# Tuning an antibody against an iron-sulfur protein

The target was a 2Fe-2S iron-sulfur cluster-binding protein from Colwelliaceae.

Target sequence: MGQVTFIETCGTVHEVEIAKGSTLLDAAIQNSIPGMPGACGGDAVCATCHCTVEDEWLNKLPEMSEDEFFMLQSMDDHQPNSRLGCQIRMKDDLDGMIVIVQDN

Starting antibody Fv, numbered sequentially along each chain: VH: QVQLQQPGTELVKPGASVKLSCKASGYTFTDYYMHWVKQRPGQGLEWIGHIYPGDGSTNYNEKFKRMATLTVDKSSSTAYMQLSSLTSEDSAVYYCARLSLRLMGSFDYWGQGTSVTVSS VL: EIQMTQTTSSLSASLGDRVTISCRASQDIKAYLNWYQQKPDGTVKLLIYYADSLHSGVPSRFSGSGSGTDYSLTISNLEQEDIATYFCQQYASIPATFGGGTKLEIK

The predicted pose of the binder on its target:
Amino acid sequence: MGQVTFIETCGTVHEVEIAKGSTLLDAAIQNSIPGMPGACGGDAVCATCHCTVEDEWLNKLPEMSEDEFFMLQSMDDHQPNSRLGCQIRMKDDLDGMIVIVQDN
Amino acid sequence: QVQLQQPGTELVKPGASVKLSCKASGYTFTDYYMHWVKQRPGQGLEWIGHIYPGDGSTNYNEKFKRMATLTVDKSSSTAYMQLSSLTSEDSAVYYCARLSLRLMGSFDYWGQGTSVTVSS
Amino acid sequence: EIQMTQTTSSLSASLGDRVTISCRASQDIKAYLNWYQQKPDGTVKLLIYYADSLHSGVPSRFSGSGSGTDYSLTISNLEQEDIATYFCQQYASIPATFGGGTKLEIK
Repeated sequence: MGQVTFIETCGTVHEVEIAKGSTLLDAAIQNSIPGMPGACGGDAVCATCHCTVEDEWLNKLPEMSEDEFFMLQSMDDHQPNSRLGCQIRMKDDLDGMIVIVQDN
Repeated sequence: QVQLQQPGTELVKPGASVKLSCKASGYTFTDYYMHWVKQRPGQGLEWIGHIYPGDGSTNYNEKFKRMATLTVDKSSSTAYMQLSSLTSEDSAVYYCARLSLRLMGSFDYWGQGTSVTVSS
Repeated sequence: EIQMTQTTSSLSASLGDRVTISCRASQDIKAYLNWYQQKPDGTVKLLIYYADSLHSGVPSRFSGSGSGTDYSLTISNLEQEDIATYFCQQYASIPATFGGGTKLEIK
């Protein structure tokens, strides 16, 4: 278990406990976090789980796949710190991570 | 200290094959795509293809798919490109380069390049 | 595939000058445009990624700009070490493609 802070674009903060190996999308759905509806069920890269990751955590994330990259590239708000929440699995060194949920 | 180490030169005869190596260090080899790029003397750069060392999956530029084969050895963190049926037009410097998708599809580290000379 | 054009193949300038190197894409590449420096010994380094973001360790006299199909690299206050060939490269789609290069010489 580890804690991740989800921040909505409006500023609302959610502190969520996430089981090791679960995705940020799974946790967001289980905790009813607005902005992560999970339209693709978490098995495919889709536009409904876009978030940005605070810079101090970026180096702890695995590199994205090309599928994730080209999905992000299709979005008008793609940024260097953008990730898809369905592609980030909780692990011990991510405890305390802060993400900003984009308008999905 | 990411490093990609390539041998400096290869001399080959027309019609032969050559296997070029790219030894990676300073990062998790299986986490990044490895790309290969050709540069003929005094010319620009051509993308050959890439391999994902994590699963061995490949993608080739159509211009090169009949002559280039990309492989990896995960235990030695080494990427390989085999070039077959070489002609004098294949004389070039061949680079390996690491793709960073976090840096928006840029090649953030390059090998020193291997100069391949095809001559009789 | 996306064609990248650098119409200036070589360029001479004096130490301390400001130079601008242009790159044009055959279609909108949405700033997925990177710049590389190739030294005379063949060593290649990333300078700028995503049109205008400076790669770690690159001197601030290098800058990038542009959008859509038109991009440029600017080098201010030229130094002797800036003798190199400069390439643009897109990753808006596969295959990755490069401009033809611009060779910079110091006179």

All structures and effects on binding described here were computed, not measured.

## The heavy-chain loops around target Glu63

The first variant combined heavy-chain Tyr33Lys, Arg102Val and Gly105Met. Tyr33 had contacted target Ser65 and Glu66, Arg102 had hydrogen-bonded to target Leu58, Asn59 and Glu63, and Gly105 had grazed target Phe69. The predicted effect was strongly unfavorable for binding. No reliable complex emerged, leaving the cause unclear.

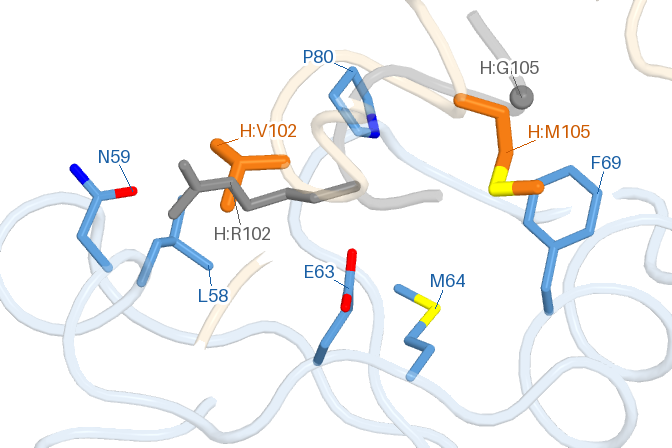
Heavy-chain Arg102Val and Gly105Met near target Asn59, Glu63 and Phe69, with old side chains gray, new ones orange and target residues blue. These views use one predicted model apiece and draw its polar contacts as dashes; the discussion ignores those that don't recur across predictions.

Next came heavy-chain Tyr32Asp and Tyr33His with light-chain Ser93Val. The tyrosines had covered target Glu63, Ser65 and Glu66, while Ser93 had brushed target Phe70. The bottom line was much poorer predicted binding. The geometry was uncertain, though an aspartate near target Glu63 could have brought charge repulsion.

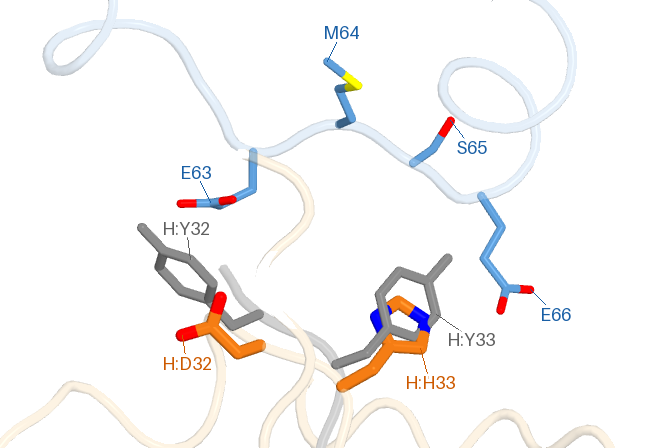
Heavy-chain Tyr32Asp and Tyr33His beside target Glu63 through Glu66.

Heavy-chain Leu99Asn and Leu101Val accompanied light-chain Ile94Ala. Leu99 had skimmed target Glu63 and Glu66, Leu101 had nestled against target Met64, Glu66 and Phe69, and Ile94 had met target Phe70. If these changes were introduced, binding was expected to weaken sharply. The antibody could not be placed reliably, but every change removed hydrophobic surface, a plausible cost.

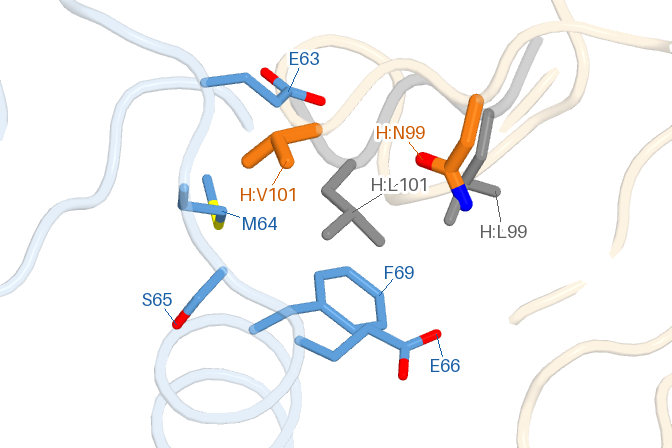
Heavy-chain Leu99Asn and Leu101Val, overlaid on the parent complex near target Met64, Glu66 and Phe69.

Heavy-chain Ser100Ile and Gly105Arg came with light-chain Ile94Lys. Ser100 and Gly105 had lightly touched target Glu63 and Phe69, respectively, and Ile94 had rested against target Phe70. With these changes, predicted binding weakened greatly. No dependable structure resulted; long, charged side chains may have fitted poorly beside the phenylalanines.

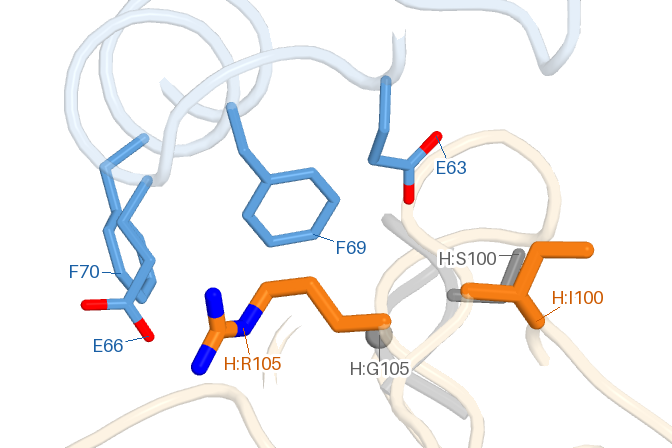
Heavy-chain Ser100Ile and Gly105Arg, overlaid on the parent complex near target Glu63, Phe69 and Phe70.

Heavy-chain Arg102Val was then tried alone. The arginine had lain against target Leu58 and hydrogen-bonded to its backbone and to target Asn59, while its own backbone bonded to target Glu63. When this change entered the parent sequence, modelled binding was severely weakened. No clear binding arrangement remained, probably because valine lacks arginine's reach and side-chain hydrogen-bond donors. This change alone could have explained the first variant's result.

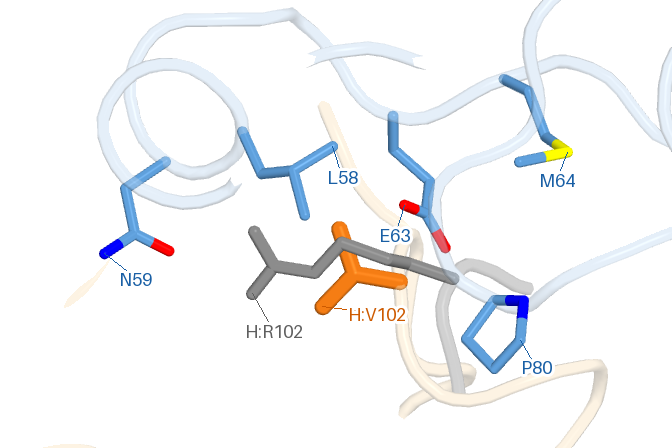
Heavy-chain Arg102Val, overlaid on the parent complex near target Leu58, Asn59 and Glu63.

Heavy-chain Asp31Glu was combined with light-chain Ala31Asn and Ser53Met. Asp31 had only just reached target Glu63, and neither light-chain residue had made a consistent contact. The computed effect was favorable for binding, and this variant became the parent sequence. Heavy-chain Glu31 now met target Pro62, while the light-chain pair still lacked persistent contacts. Glutamate's extra methylene may have supplied useful reach, although its contribution was not isolated.

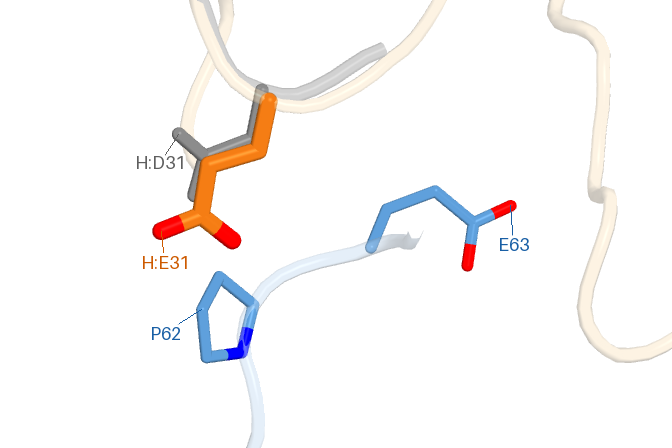
Heavy-chain Asp31Glu beside target Pro62 and Glu63.

## Both chains along the target's Glu66 helix

Heavy-chain Ser100Arg and Gly105Met were joined by light-chain Tyr91Gln. Ser100 and Gly105 had grazed target Glu63 and Phe69; Tyr91 had lain against target Phe69 and Phe70 and hydrogen-bonded to target Glu66 and Gln73. The net result was poorer predicted binding.

Heavy-chain Arg100 formed a salt bridge with target Glu63, and Met105 reached both phenylalanines. Light-chain Gln91, however, kept only its backbone bond to target Gln73, and other antibody contacts with target Pro62, Glu66 and Phe70 disappeared. The gains apparently could not offset these losses.

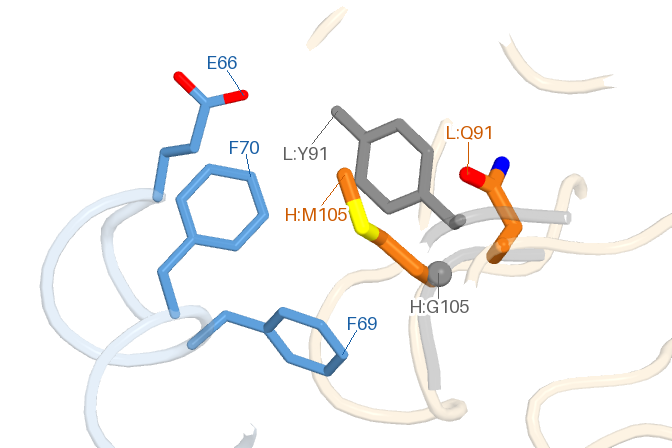
Light-chain Tyr91Gln and heavy-chain Gly105Met near target Glu66, Phe69 and Phe70.

Heavy-chain Tyr33Ile, alone, replaced a ring that had contacted target Glu66 and hydrogen-bonded to its backbone. If this change was introduced, binding was predicted to improve, so it was carried forward. Ile33 still touched Glu66, but the hydrogen bond was gone, as was one from heavy-chain His50. The contacts did not explain the gain; perhaps the smaller side chain fitted more comfortably.

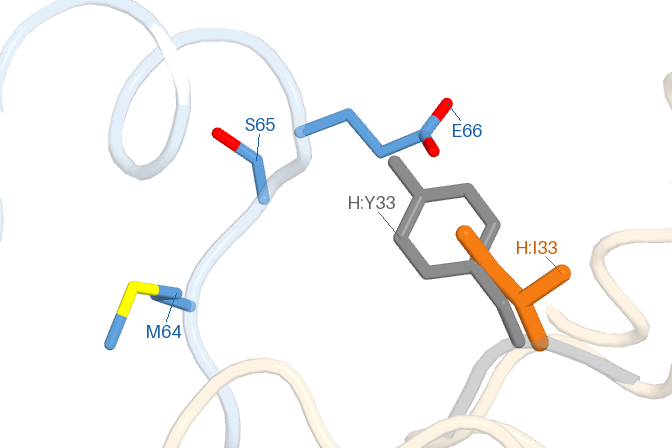
Heavy-chain Tyr33Ile beside target Met64, Ser65 and Glu66.

Light-chain Tyr50Asn, Tyr91Gly and Ser93Ile followed. In this parent, Tyr50 had touched target Pro80 and bonded to the backbone of target His78, Tyr91 had spanned the target helix from Glu66 to Gln73, and Ser93 had brushed target Phe70. With these changes, computed binding weakened drastically. The complex was too uncertain to interpret, but losing both rings probably removed important packing.

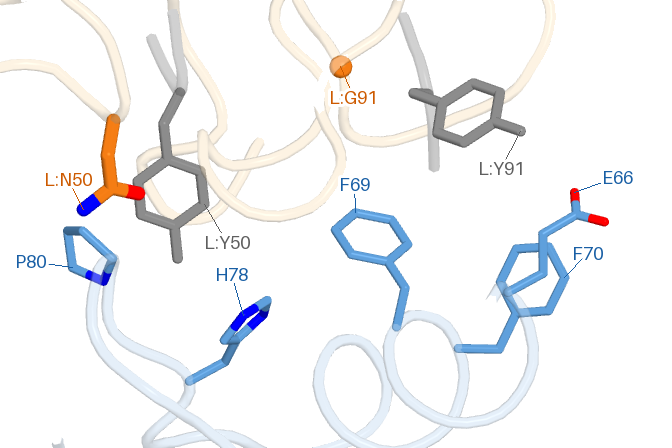
Light-chain Tyr50Asn and Tyr91Gly near target Glu66, Phe69, Phe70, His78 and Pro80.

Heavy-chain Leu99Arg and Leu101Val were tried with light-chain Ile94Leu. Leu99 had skimmed target Glu63 and Glu66, Leu101 had sat among target Met64, Glu66 and Phe69, and Ile94 had contacted target Phe70. When these changes entered the parent sequence, predicted binding was greatly weakened. No trustworthy placement emerged. Both variants containing Leu101Val had fared badly, suggesting that leucine's length mattered, although both also altered the same other positions.

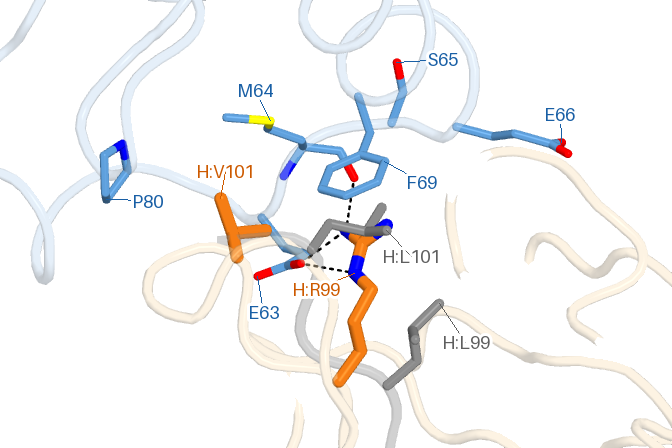
Heavy-chain Leu99Arg and Leu101Val near target Glu63, Met64, Glu66 and Phe69.

## The light-chain loops around target Phe70

Another variant carried light-chain Tyr32Arg, Ser93Arg and Ile94Leu. Tyr32 had contacted target Phe69, Gln73 and His78, hydrogen-bonding to the last; Ile94 and, faintly, Ser93 had touched target Phe70. The modelled effect was highly unfavorable for binding. Arg32 kept the Gln73 contact and His78 bond but lost the ring's other packing. Arg93 found no stable partner, and Leu94 scarcely reached Phe70. Poorer coverage of the target's aromatic residues was a likely cause.

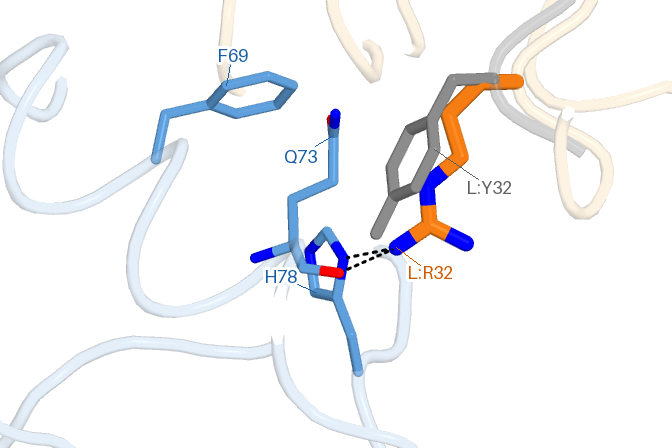
Light-chain Tyr32Arg beside target Phe69, Gln73 and His78.

Light-chain Asp52Asn, Ile94Asn and Pro95Arg came next. Of the old residues, only Ile94 had consistently touched the target, at Phe70. The bottom line was improved predicted binding, and all three changes joined the parent sequence. Asn94 still met Phe70, and the others still lacked lasting contacts, so these contacts offered no explanation. Removing a negative charge and adding a positive one may have suited the acidic target.

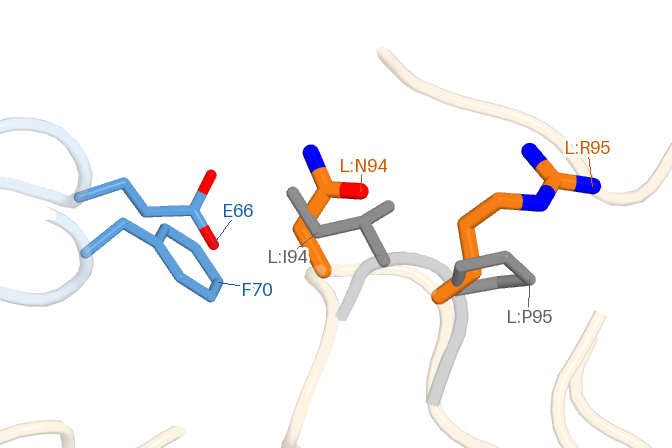
Light-chain Ile94Asn and Pro95Arg with target Glu66 and Phe70.

Heavy-chain Glu31Asp and Ile33Tyr, with light-chain Asn94Ile, brought back starting residues. Glu31 had by then contacted target Pro62 and Glu63, bonding to the latter's backbone; Ile33 had touched target Glu66, and Asn94 target Phe70. If these reversions were made, binding was expected to weaken. Asp31 merely grazed Glu63, Tyr33 retained the Glu66 contact, and Ile94 touched both Glu66 and Phe70. The result agreed with the earlier preference for heavy-chain Ile33 and a possible benefit from Glu31's reach.

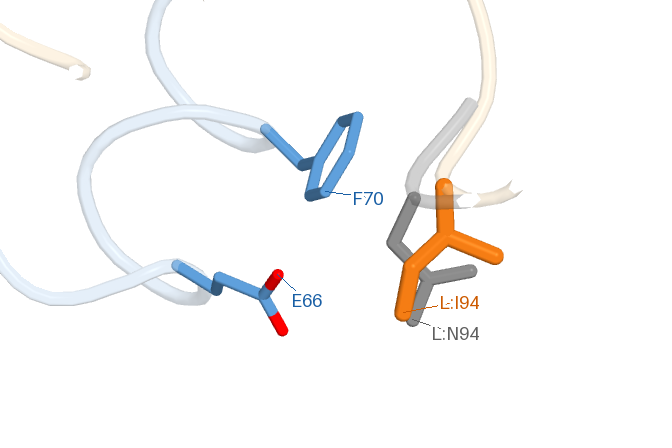
Light-chain Asn94Ile beside target Glu66 and Phe70.

Light-chain Met53Lys, Tyr91His and Asn94Met were then combined. Met53 had come to rest against target Pro80, Tyr91 had held target Glu66, Phe69, Phe70 and Gln73, and Asn94 had met Phe70. With these changes, predicted binding weakened. His91 lost the Glu66 bond and Phe70 contact, Lys53 hardly reached Pro80, and Met94 stayed against Phe70. Like glutamine, histidine was probably too short to replace tyrosine at position 91.

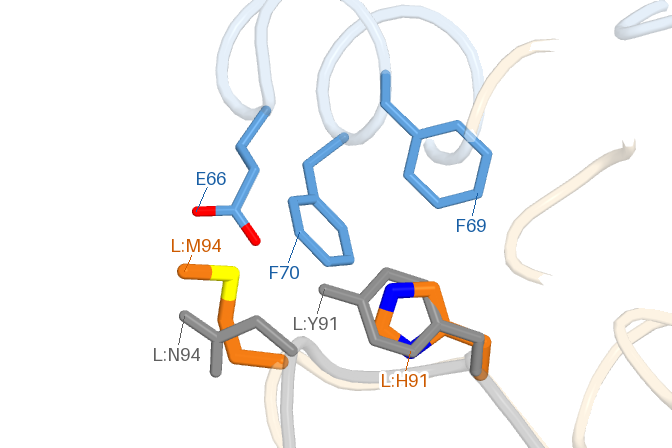
Light-chain Tyr91His and Asn94Met near target Glu66, Phe69 and Phe70.

## The target loop from His78 to Pro80

Heavy-chain Tyr32Phe and Leu99Tyr accompanied light-chain Tyr50Leu. Tyr32 had leaned on target Glu63, Leu99 had brushed target Glu63 and Glu66, and Tyr50 had covered target Pro80. When these changes entered the parent sequence, computed binding was much weakened. Without a credible complex, crowding by Tyr99 and loss of the ring against Pro80 remained only possibilities.

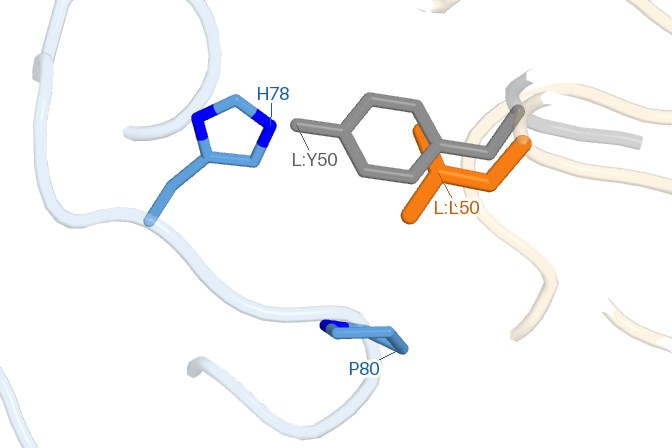
Light-chain Tyr50Leu beside target His78 and Pro80.

Heavy-chain Met104Gly and Ser106Ala came with light-chain Asn94Met. Met104 had lain against target His78 and Pro80, Ser106 had lacked a regular target partner, and Asn94 had touched target Phe70. The predicted effect was very unfavorable for binding. Gly104 only grazed target Phe69. Met94 retained the Phe70 contact, but light-chain Tyr91 lost its own. Removing the methionine side chain probably left a gap, despite new contacts between light-chain Tyr50 and target His78.

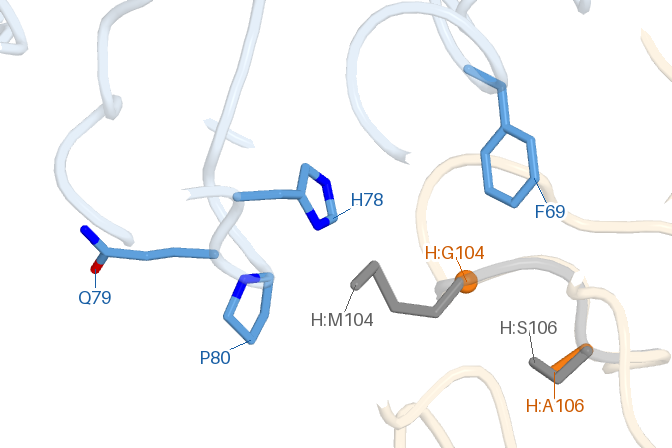
Heavy-chain Met104Gly and Ser106Ala with target Phe69, His78, Gln79 and Pro80.

Heavy-chain Ile33Phe was combined with light-chain Tyr50Ser and Ser93Glu. The old residues had touched target Glu66, Pro80 and, lightly, Phe70, respectively. The upshot was poorer modelled binding. Phe33 kept the Glu66 contact, but Ser50 scarcely reached Pro80, Glu93 only brushed target Gln73, and heavy-chain Glu31 and Leu101 lost some contacts. A bulky ring at position 33 may have displaced its neighbors, while serine left Pro80 less covered.

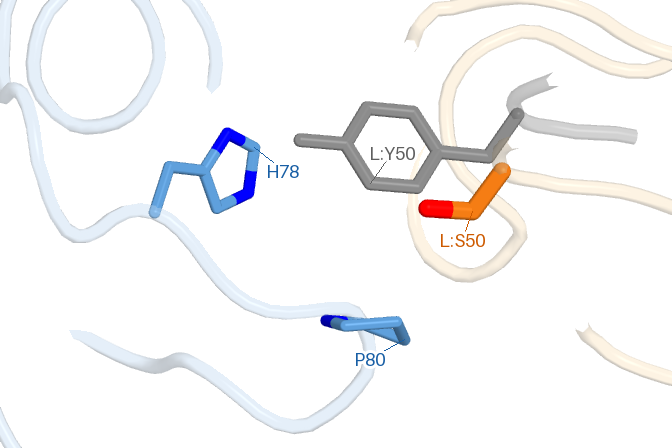
Light-chain Tyr50Ser beside target His78 and Pro80.

## The whole interface

The best design carried heavy-chain Asp31Glu and Tyr33Ile with light-chain Ala31Asn, Asp52Asn, Ser53Met, Ile94Asn and Pro95Arg. Its interface was modelled with confidence, and its predicted binding was far better than the starting antibody's.

Final sequence: VH: QVQLQQPGTELVKPGASVKLSCKASGYTFTEYIMHWVKQRPGQGLEWIGHIYPGDGSTNYNEKFKRMATLTVDKSSSTAYMQLSSLTSEDSAVYYCARLSLRLMGSFDYWGQGTSVTVSS VL: EIQMTQTTSSLSASLGDRVTISCRASQDIKNYLNWYQQKPDGTVKLLIYYANMLHSGVPSRFSGSGSGTDYSLTISNLEQEDIATYFCQQYASNRATFGGGTKLEIK

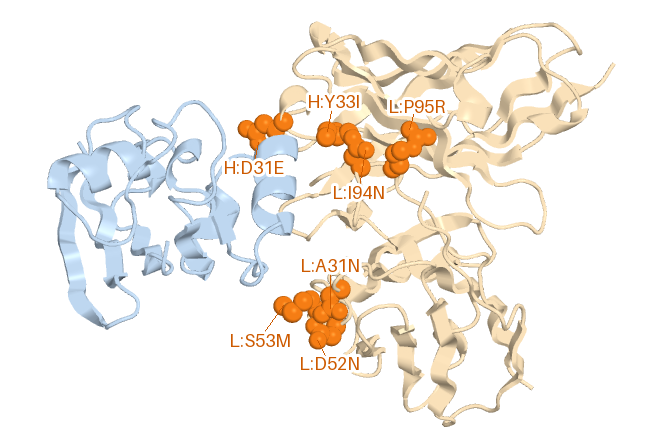
The final complex, with the target pale blue, the antibody pale orange and side chains that differ from the start as orange spheres.

The predictions favored a long hydrogen-bond donor, heavy-chain Arg102, near target Asn59, and isoleucine over tyrosine at heavy-chain position 33, against target Glu66. Only these preferences were tested by single changes.

Combined changes suggested keeping hydrophobic reach at heavy-chain Leu101, against target Met64 and Phe69, and at heavy-chain Met104, against target His78 and Pro80. Heavy-chain Glu31 and Tyr32 appeared to suit the target's Pro62–Glu63 loop. On the light chain, the predictions favored aromatic rings with hydroxyls: Tyr32 against target Phe69 and His78, Tyr50 against target Pro80, and Tyr91 bonding to target Glu66 while covering both phenylalanines.

Variants that shortened these side chains or swapped the rings for charged groups were predicted to bind less well. Added positive charge accompanied a gain only away from direct contact, and even a new salt bridge did not rescue a variant that gave up existing packing and hydrogen bonds.